Mutating a helical minibinder against chloramphenicol phosphotransferase

The target was chloramphenicol phosphotransferase from Pseudomonadota: MIRKGRIIHLNGVGSAGKSSIAKALQQIAAGPWLHVQMDTFLEMLPLAWQDHPEAFAYETIMEEGKPSVRITGGPVGERLMQGMRDAIVALAAAGNDLIIDDVMIDQETKDAYAKALAGFEILRVGIHAPLELLEERERRRADRFPGTSRWQFGQVHRNMRYDLELDTSRMTAMECAEAIQRQFGL

The starting binder was a 70-residue, three-helix miniprotein: DELDELERLLAEAEALVAGDEEFREELAEIFEKFDAGRAEEDEEYARRAYRKLLISVRHLIREYEKAARR

The site had two neighboring patches on the target. One ran from helical Leu47 to loop residues Gln50 and Asp51, beside Tyr58 on a strand. The other was the loop from Arg141 to Pro146. The binder met both mainly through its third helix. Every structure and outcome here was computed, and no binding was ever measured. Each design was compared with the best one so far, called the template, and mutations always refer to the binder.

The first design was Y45A/L54F. Tyr45 had rested against target Arg141 and Asp143 and hydrogen-bonded to the Ala142 backbone, while Leu54 only grazed target Leu47. The result was a large predicted loss, and the binder could not be placed reliably. Losing the tyrosine's ring and hydroxyl is a plausible cause, though the bulkier Phe54 may have contributed.

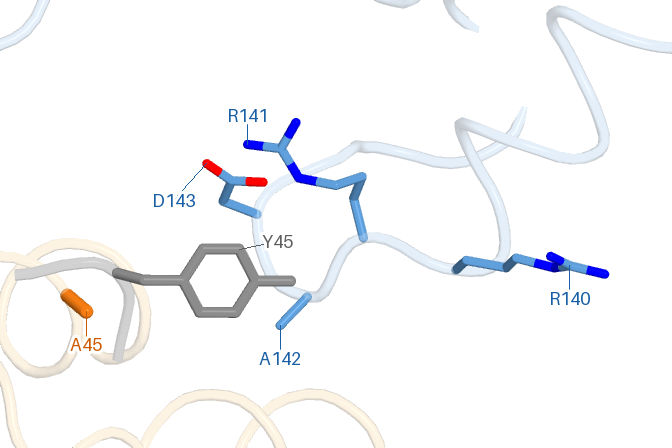
Y45A beside target Arg141, Ala142 and Asp143, with the old side chain gray, the new one orange and target residues blue. Dashes in these pictures mark polar contacts in a single prediction; some don't hold up in repeat predictions, and the text doesn't count them.

E2R reversed the charge of a first-helix glutamate that lay against target Leu47. It was predicted to diminish binding and left the docking uncertain. A leucine offers arginine no charge partner, but it offered glutamate none either, so the contacts do not explain this.

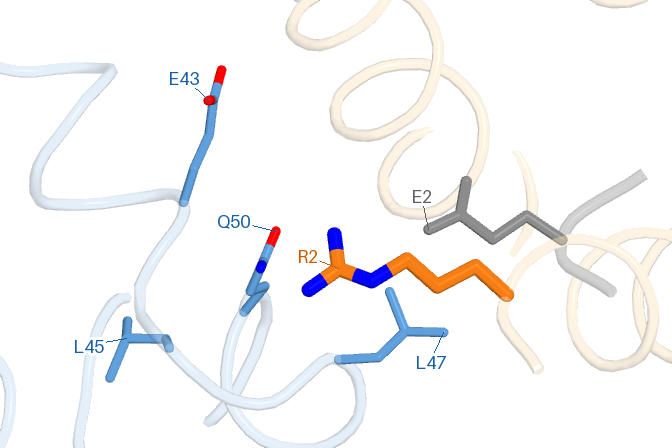
E2R with target Glu43, Leu47 and Gln50.

H59V replaced a histidine that hydrogen-bonded to target Asp51 and leaned on Tyr58 and Phe145. A predicted loss followed, with no dependable model of the complex. Valine cannot make that hydrogen bond, which may have mattered in this template.

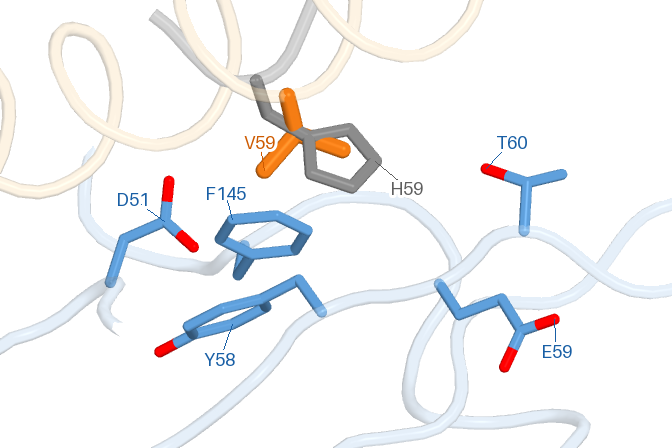
H59V with target Asp51, Tyr58 and Phe145.

S56D/R58H/H59Y changed the same histidine along with Ser56, which brushed target Phe145 and Pro146, and Arg58, which hydrogen-bonded to the backbone of target Leu47 and Gln50. Predicted binding fell sharply, and no clear placement emerged. Histidine may be too short to replace Arg58, and aspartate is a poor neighbor for nonpolar rings, but the effects could not be separated.

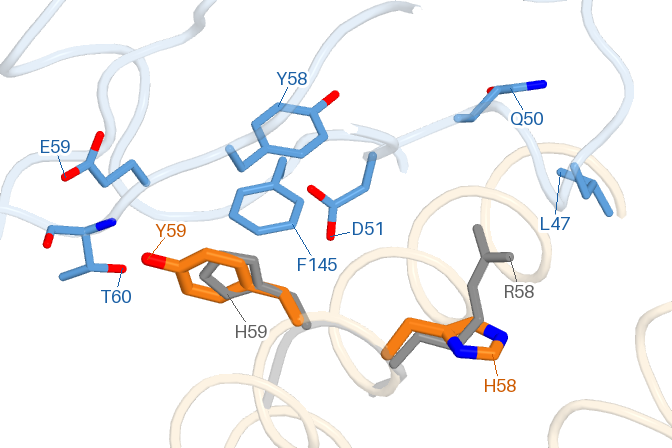
H59Y and R58H, laid onto the template's pose, with target Leu47, Gln50, Asp51, Tyr58 and Phe145.

I55L altered an isoleucine nestled among target Gln50, Tyr58 and Phe145. This was predicted to diminish binding greatly, and the complex became ill defined. Leucine has the same atoms and differs only in where it branches, so this spot probably selects for shape as well as hydrophobicity.

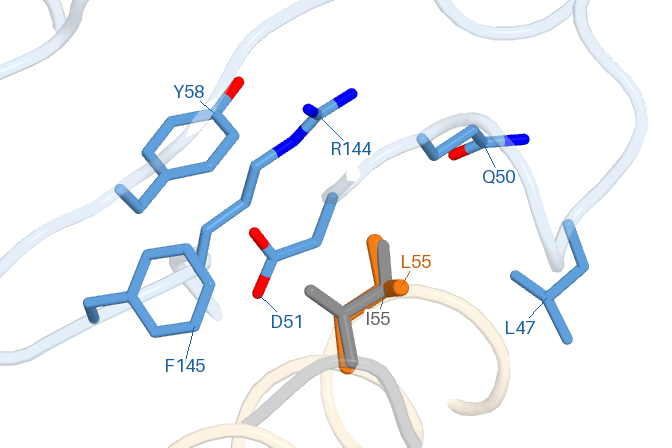
I55L among target Gln50, Tyr58 and Phe145.

A49K lengthened an alanine that sat against target Ala142 and Asp143. The predicted loss was large, with no trustworthy binding arrangement. Although lysine could in principle pair with the aspartate, the helix probably approached the loop too closely to house it comfortably.

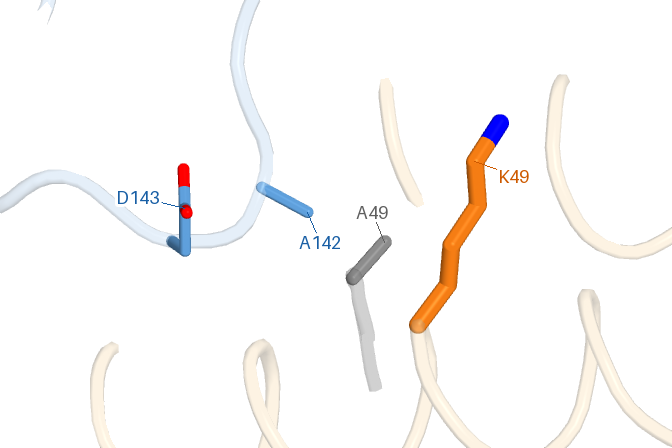
A49K beside target Ala142 and Asp143.

R62N replaced an arginine that formed a salt bridge with target Asp51 and hydrogen-bonded to its backbone. It was predicted to diminish binding severely, leaving the binder's position unresolved. Short, neutral asparagine presumably lacked both the reach and the charge for this acidic edge.

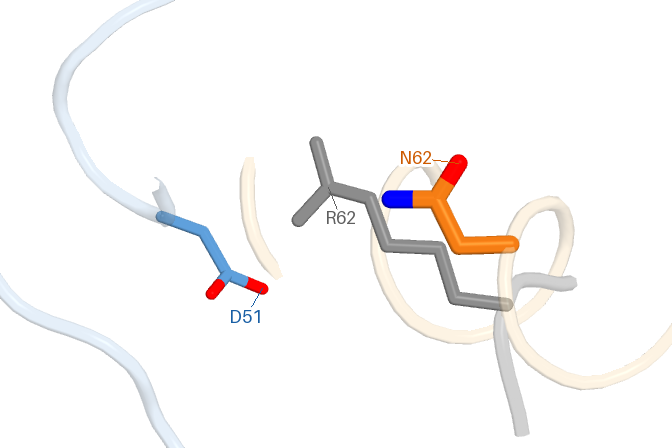
R62N with target Asp51.

Y45E/H59N exchanged a ring at each patch: Tyr45 on the target's Arg141 to Asp143 stretch, and His59 by target Asp51, Tyr58 and Phe145. The pair gave a large predicted loss and no credible complex. Both mutations removed packing surface, and Glu45 may also have been repelled by target Asp143.

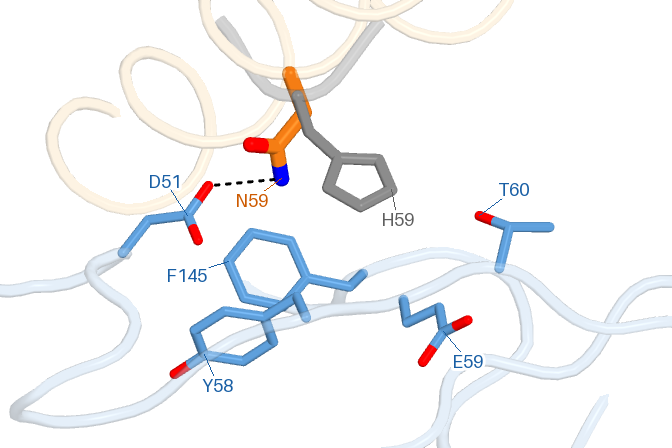
H59N with target Asp51, Tyr58 and Phe145.

K52M changed a lysine that lay along target Asp143 and Arg144. It was predicted to boost binding and became the template. Met52 kept both contacts and added target Phe145. Its flexible, unbranched chain resembles lysine's without the charge, which likely suited a spot between an arginine and an aromatic ring. Elsewhere, binder Lys33 gained a hydrogen bond to the target Arg144 backbone, while binder Arg62 lost its salt bridge.

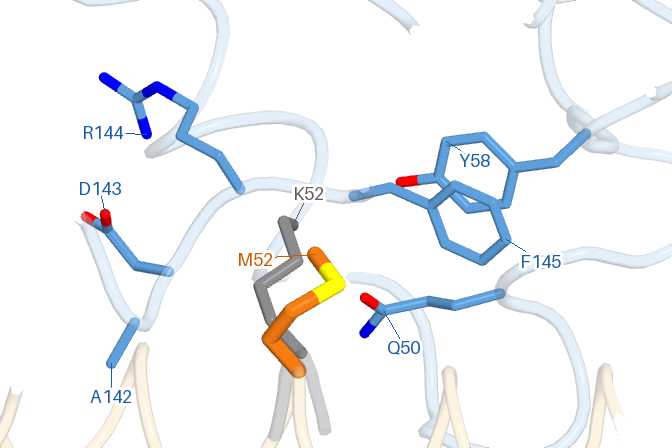
K52M with target Asp143, Arg144 and Phe145.

On this template came A49S/M52F/R58K. Ala49 had touched target Ala142, Met52 target Asp143 through Phe145, and Arg58 the backbone of target Leu47 and Gln50. The outcome was a large predicted loss. Yet all three replacements kept those partners, and Lys58 even added a hydrogen bond to the target Ala48 backbone. Binder Ile55 did lose a contact with target Leu47, and binder Arg62 traded its backbone bond to target Asp51 for a salt bridge. The helix may have shifted, but no single cause stood out.

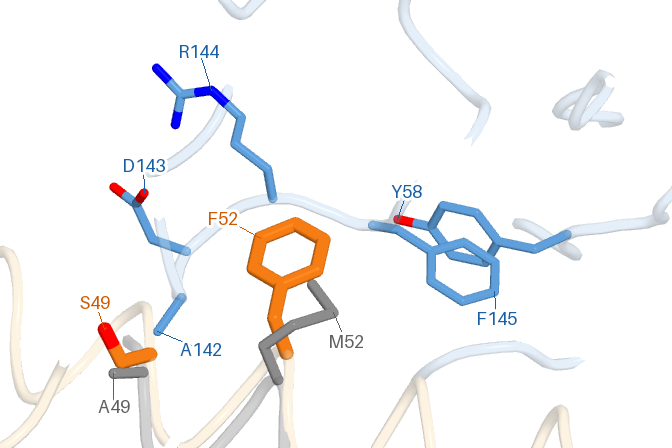
M52F and A49S with target Ala142, Asp143, Arg144 and Phe145.

In R8K/E44D/A49S, Arg8 had no lasting target contact, Glu44 lay near the like-charged target Glu43, and Ala49 touched target Ala142. The combination was predicted to diminish binding. Lys8 and Asp44 stayed clear of the target, and Ser49 added a hydrogen bond to the Ala142 backbone. However, binder Tyr45 came away from target Arg141, and binder Arg48 neared the positive target Arg144. These shifts, or the weaker helix preference of serine and aspartate, may have outweighed the new bond.

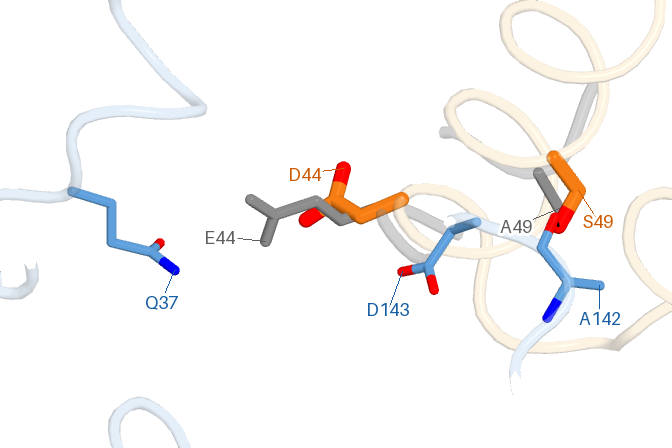
A49S and E44D with target Gln37, Ala142 and Asp143.

M52V/R58A shortened the methionine lying across target Asp143 to Phe145 and the arginine bonded to the backbone of target Leu47 and Gln50. Predicted binding dropped steeply, and the binder found no settled position. Valine lacks methionine's reach and alanine cannot make side-chain hydrogen bonds, so both patches may have suffered.

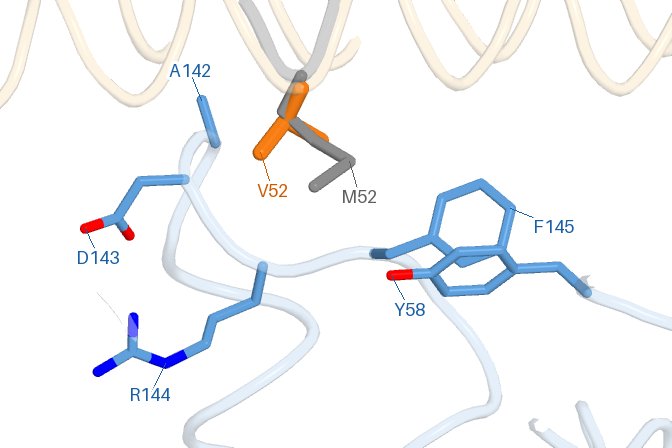
M52V with target Asp143, Arg144 and Phe145.

E2Y/V57T/H59V came next. In the current template, neither Glu2 nor Val57 held a consistent target contact, while His59 hydrogen-bonded to target Asp51 and touched Tyr58 and Phe145. This was a predicted gain, and all three mutations were carried forward. Tyr2 settled against target Leu47 and Gln50, Thr57 made no steady contact, and Val59 kept the two aromatic partners but lost Asp51. Binder Arg48 also formed a salt bridge with target Asp39. Since H59V alone had been a predicted loss, the new tyrosine packing may have compensated, although Thr57 or the inherited Met52 could also have changed the balance.

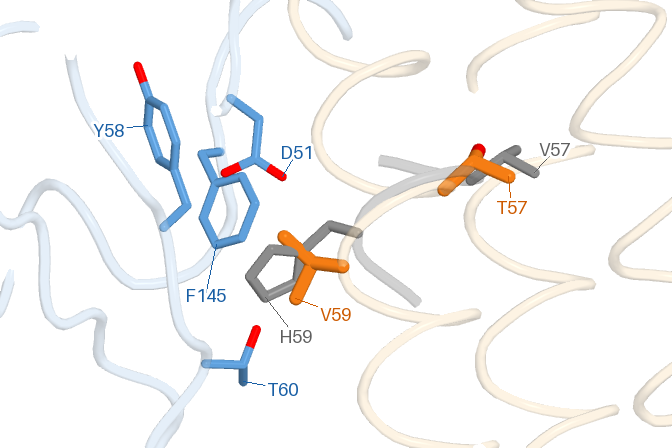
H59V and V57T with target Asp51, Tyr58 and Phe145.

Y45D/R48H/A49R altered Tyr45 on target Arg141 to Asp143, Arg48 paired with target Asp39, and Ala49 against target Ala142 and Asp143. Together they were predicted to diminish binding greatly. Asp45 found a salt bridge with target Lys23, His48 hydrogen-bonded to target Glu43, and Arg49 kept the alanine's partners. The new polar links apparently did not make up for the lost tyrosine packing and Asp39 bridge, and a long residue at 49 may again have been awkward.

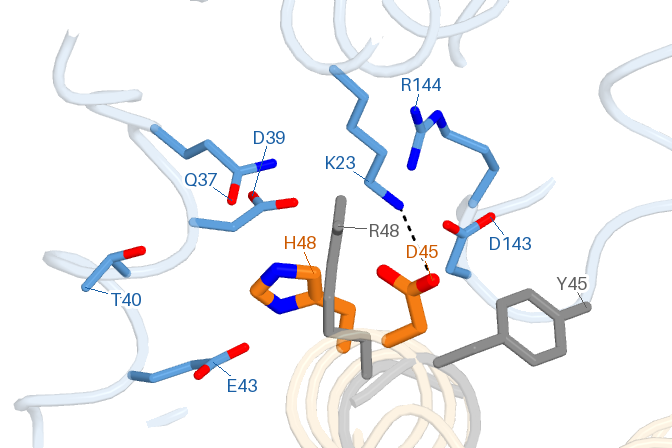
R48H and Y45D with target Lys23, Asp39, Glu43 and Asp143.

A36Q/S56Q enlarged two small residues: Ala36 on the second helix, which had no regular target contact, and Ser56, which touched target Phe145. The pair was predicted to boost binding and became the template. Gln36 hydrogen-bonded to the target Arg140 backbone, and Gln56 to the Arg144 backbone while still touching Phe145. Binder Lys33 picked up backbone bonds to target Arg139 and Arg141. Glutamine's long, neutral side chain probably suited this arginine-rich stretch by reaching the main chain without charge repulsion, though neither mutation was tried alone.

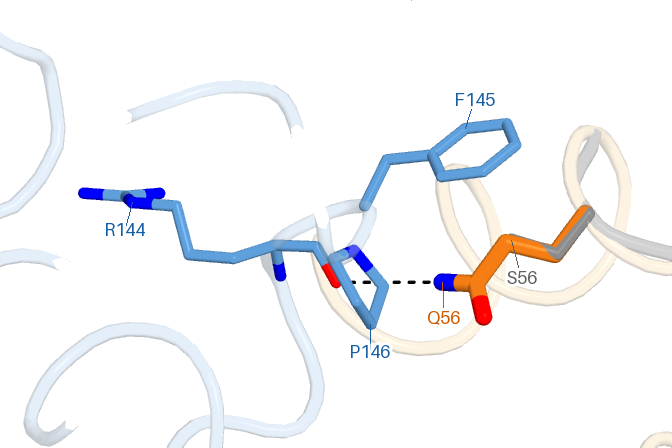
S56Q with target Arg144, Phe145 and Pro146.

Q56F/R58L/V59L replaced Gln56, bonded to the target Arg144 backbone, Arg58, bonded to the backbone of target Leu47 and Gln50, and Val59, which lay on target Tyr58 and Phe145. A large predicted loss resulted, with no reliable docking. The nonpolar replacements could make none of those hydrogen bonds, and extra bulk may have crowded the target's rings.

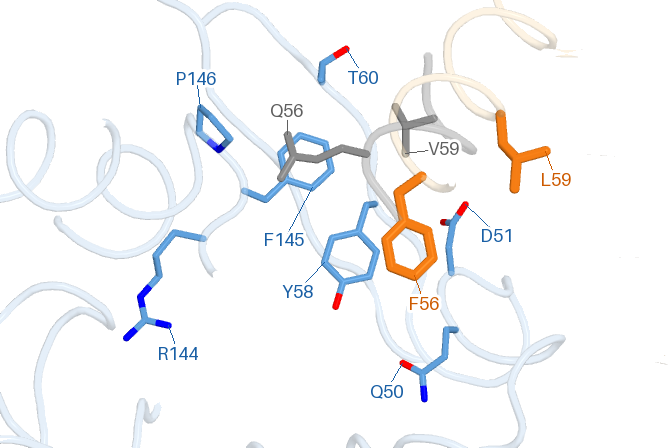
V59L and Q56F, laid onto the template's pose, with target Tyr58, Arg144 and Phe145.

Y2S/M52F changed the tyrosine on target Leu47 and Gln50 and the methionine on target Asp143 to Phe145. It was predicted to diminish binding substantially. Ser2 retained only Leu47, which binder Glu5 no longer touched. Phe52 kept the methionine's partners, but binder Lys33 lost its bond to target Arg141 and binder Arg48 its packing on target Asp39. Thinner coverage of Leu47 and a rigid ring at 52 were both plausible causes.

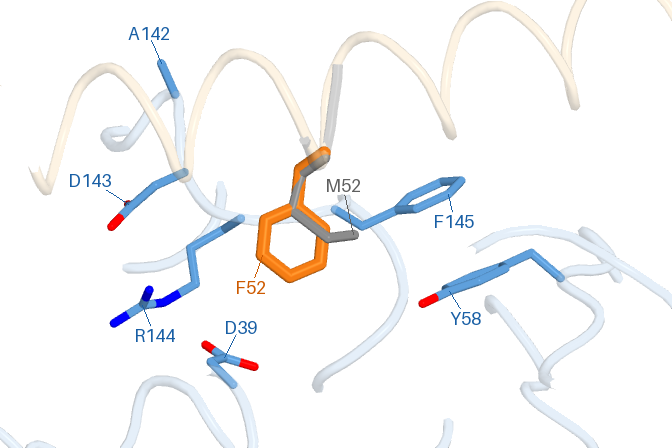
M52F with target Asp143, Arg144 and Phe145.

The best design overall carried E2Y/A36Q/K52M/S56Q/V57T/H59V, a large predicted gain over the start, with a confidently modelled interface: DYLDELERLLAEAEALVAGDEEFREELAEIFEKFDQGRAEEDEEYARRAYRMLLIQTRVLIREYEKAARR

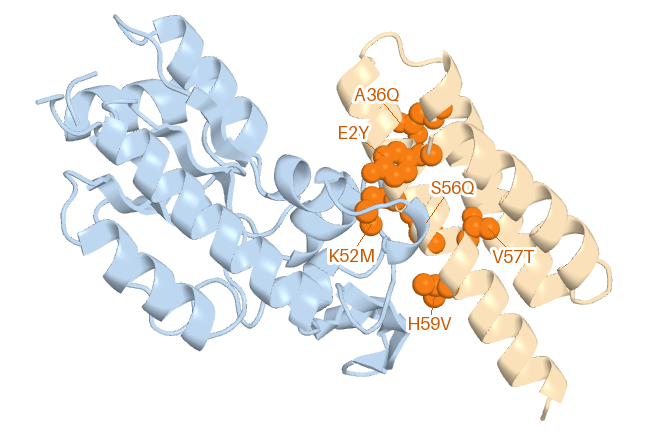
The final complex, with the target pale blue, the binder pale orange and the side chains changed from the start as orange spheres.

For this target, the predictions favored a closely fitted nonpolar center ringed by hydrogen bonds to the target's backbone. The center was binder Ile55 and Met52, with Val59 alongside, covering target Tyr58 and Phe145. Single mutations supported isoleucine over leucine at 55 and methionine over lysine at 52, whereas valine at 59 succeeded only in combination. Along the target's Arg139 to Phe145 stretch, the preferred binder had an aromatic Tyr45, a small Ala49, and long hydrogen-bond donors in Lys33, Gln36 and Gln56. At the other patch, binder Tyr2 covered target Leu47, binder Arg58 held the adjoining backbone, and binder Arg62 paired with target Asp51.

The predictions argued most directly against leucine at binder position 55, lysine at 49, asparagine at 62 and arginine at 2. Replacing Tyr45 or Arg58, or putting phenylalanine or valine at 52, always accompanied a predicted loss, though only alongside other mutations. Added polar contacts were not enough in themselves, and the favored designs extended the interface while keeping its central packing.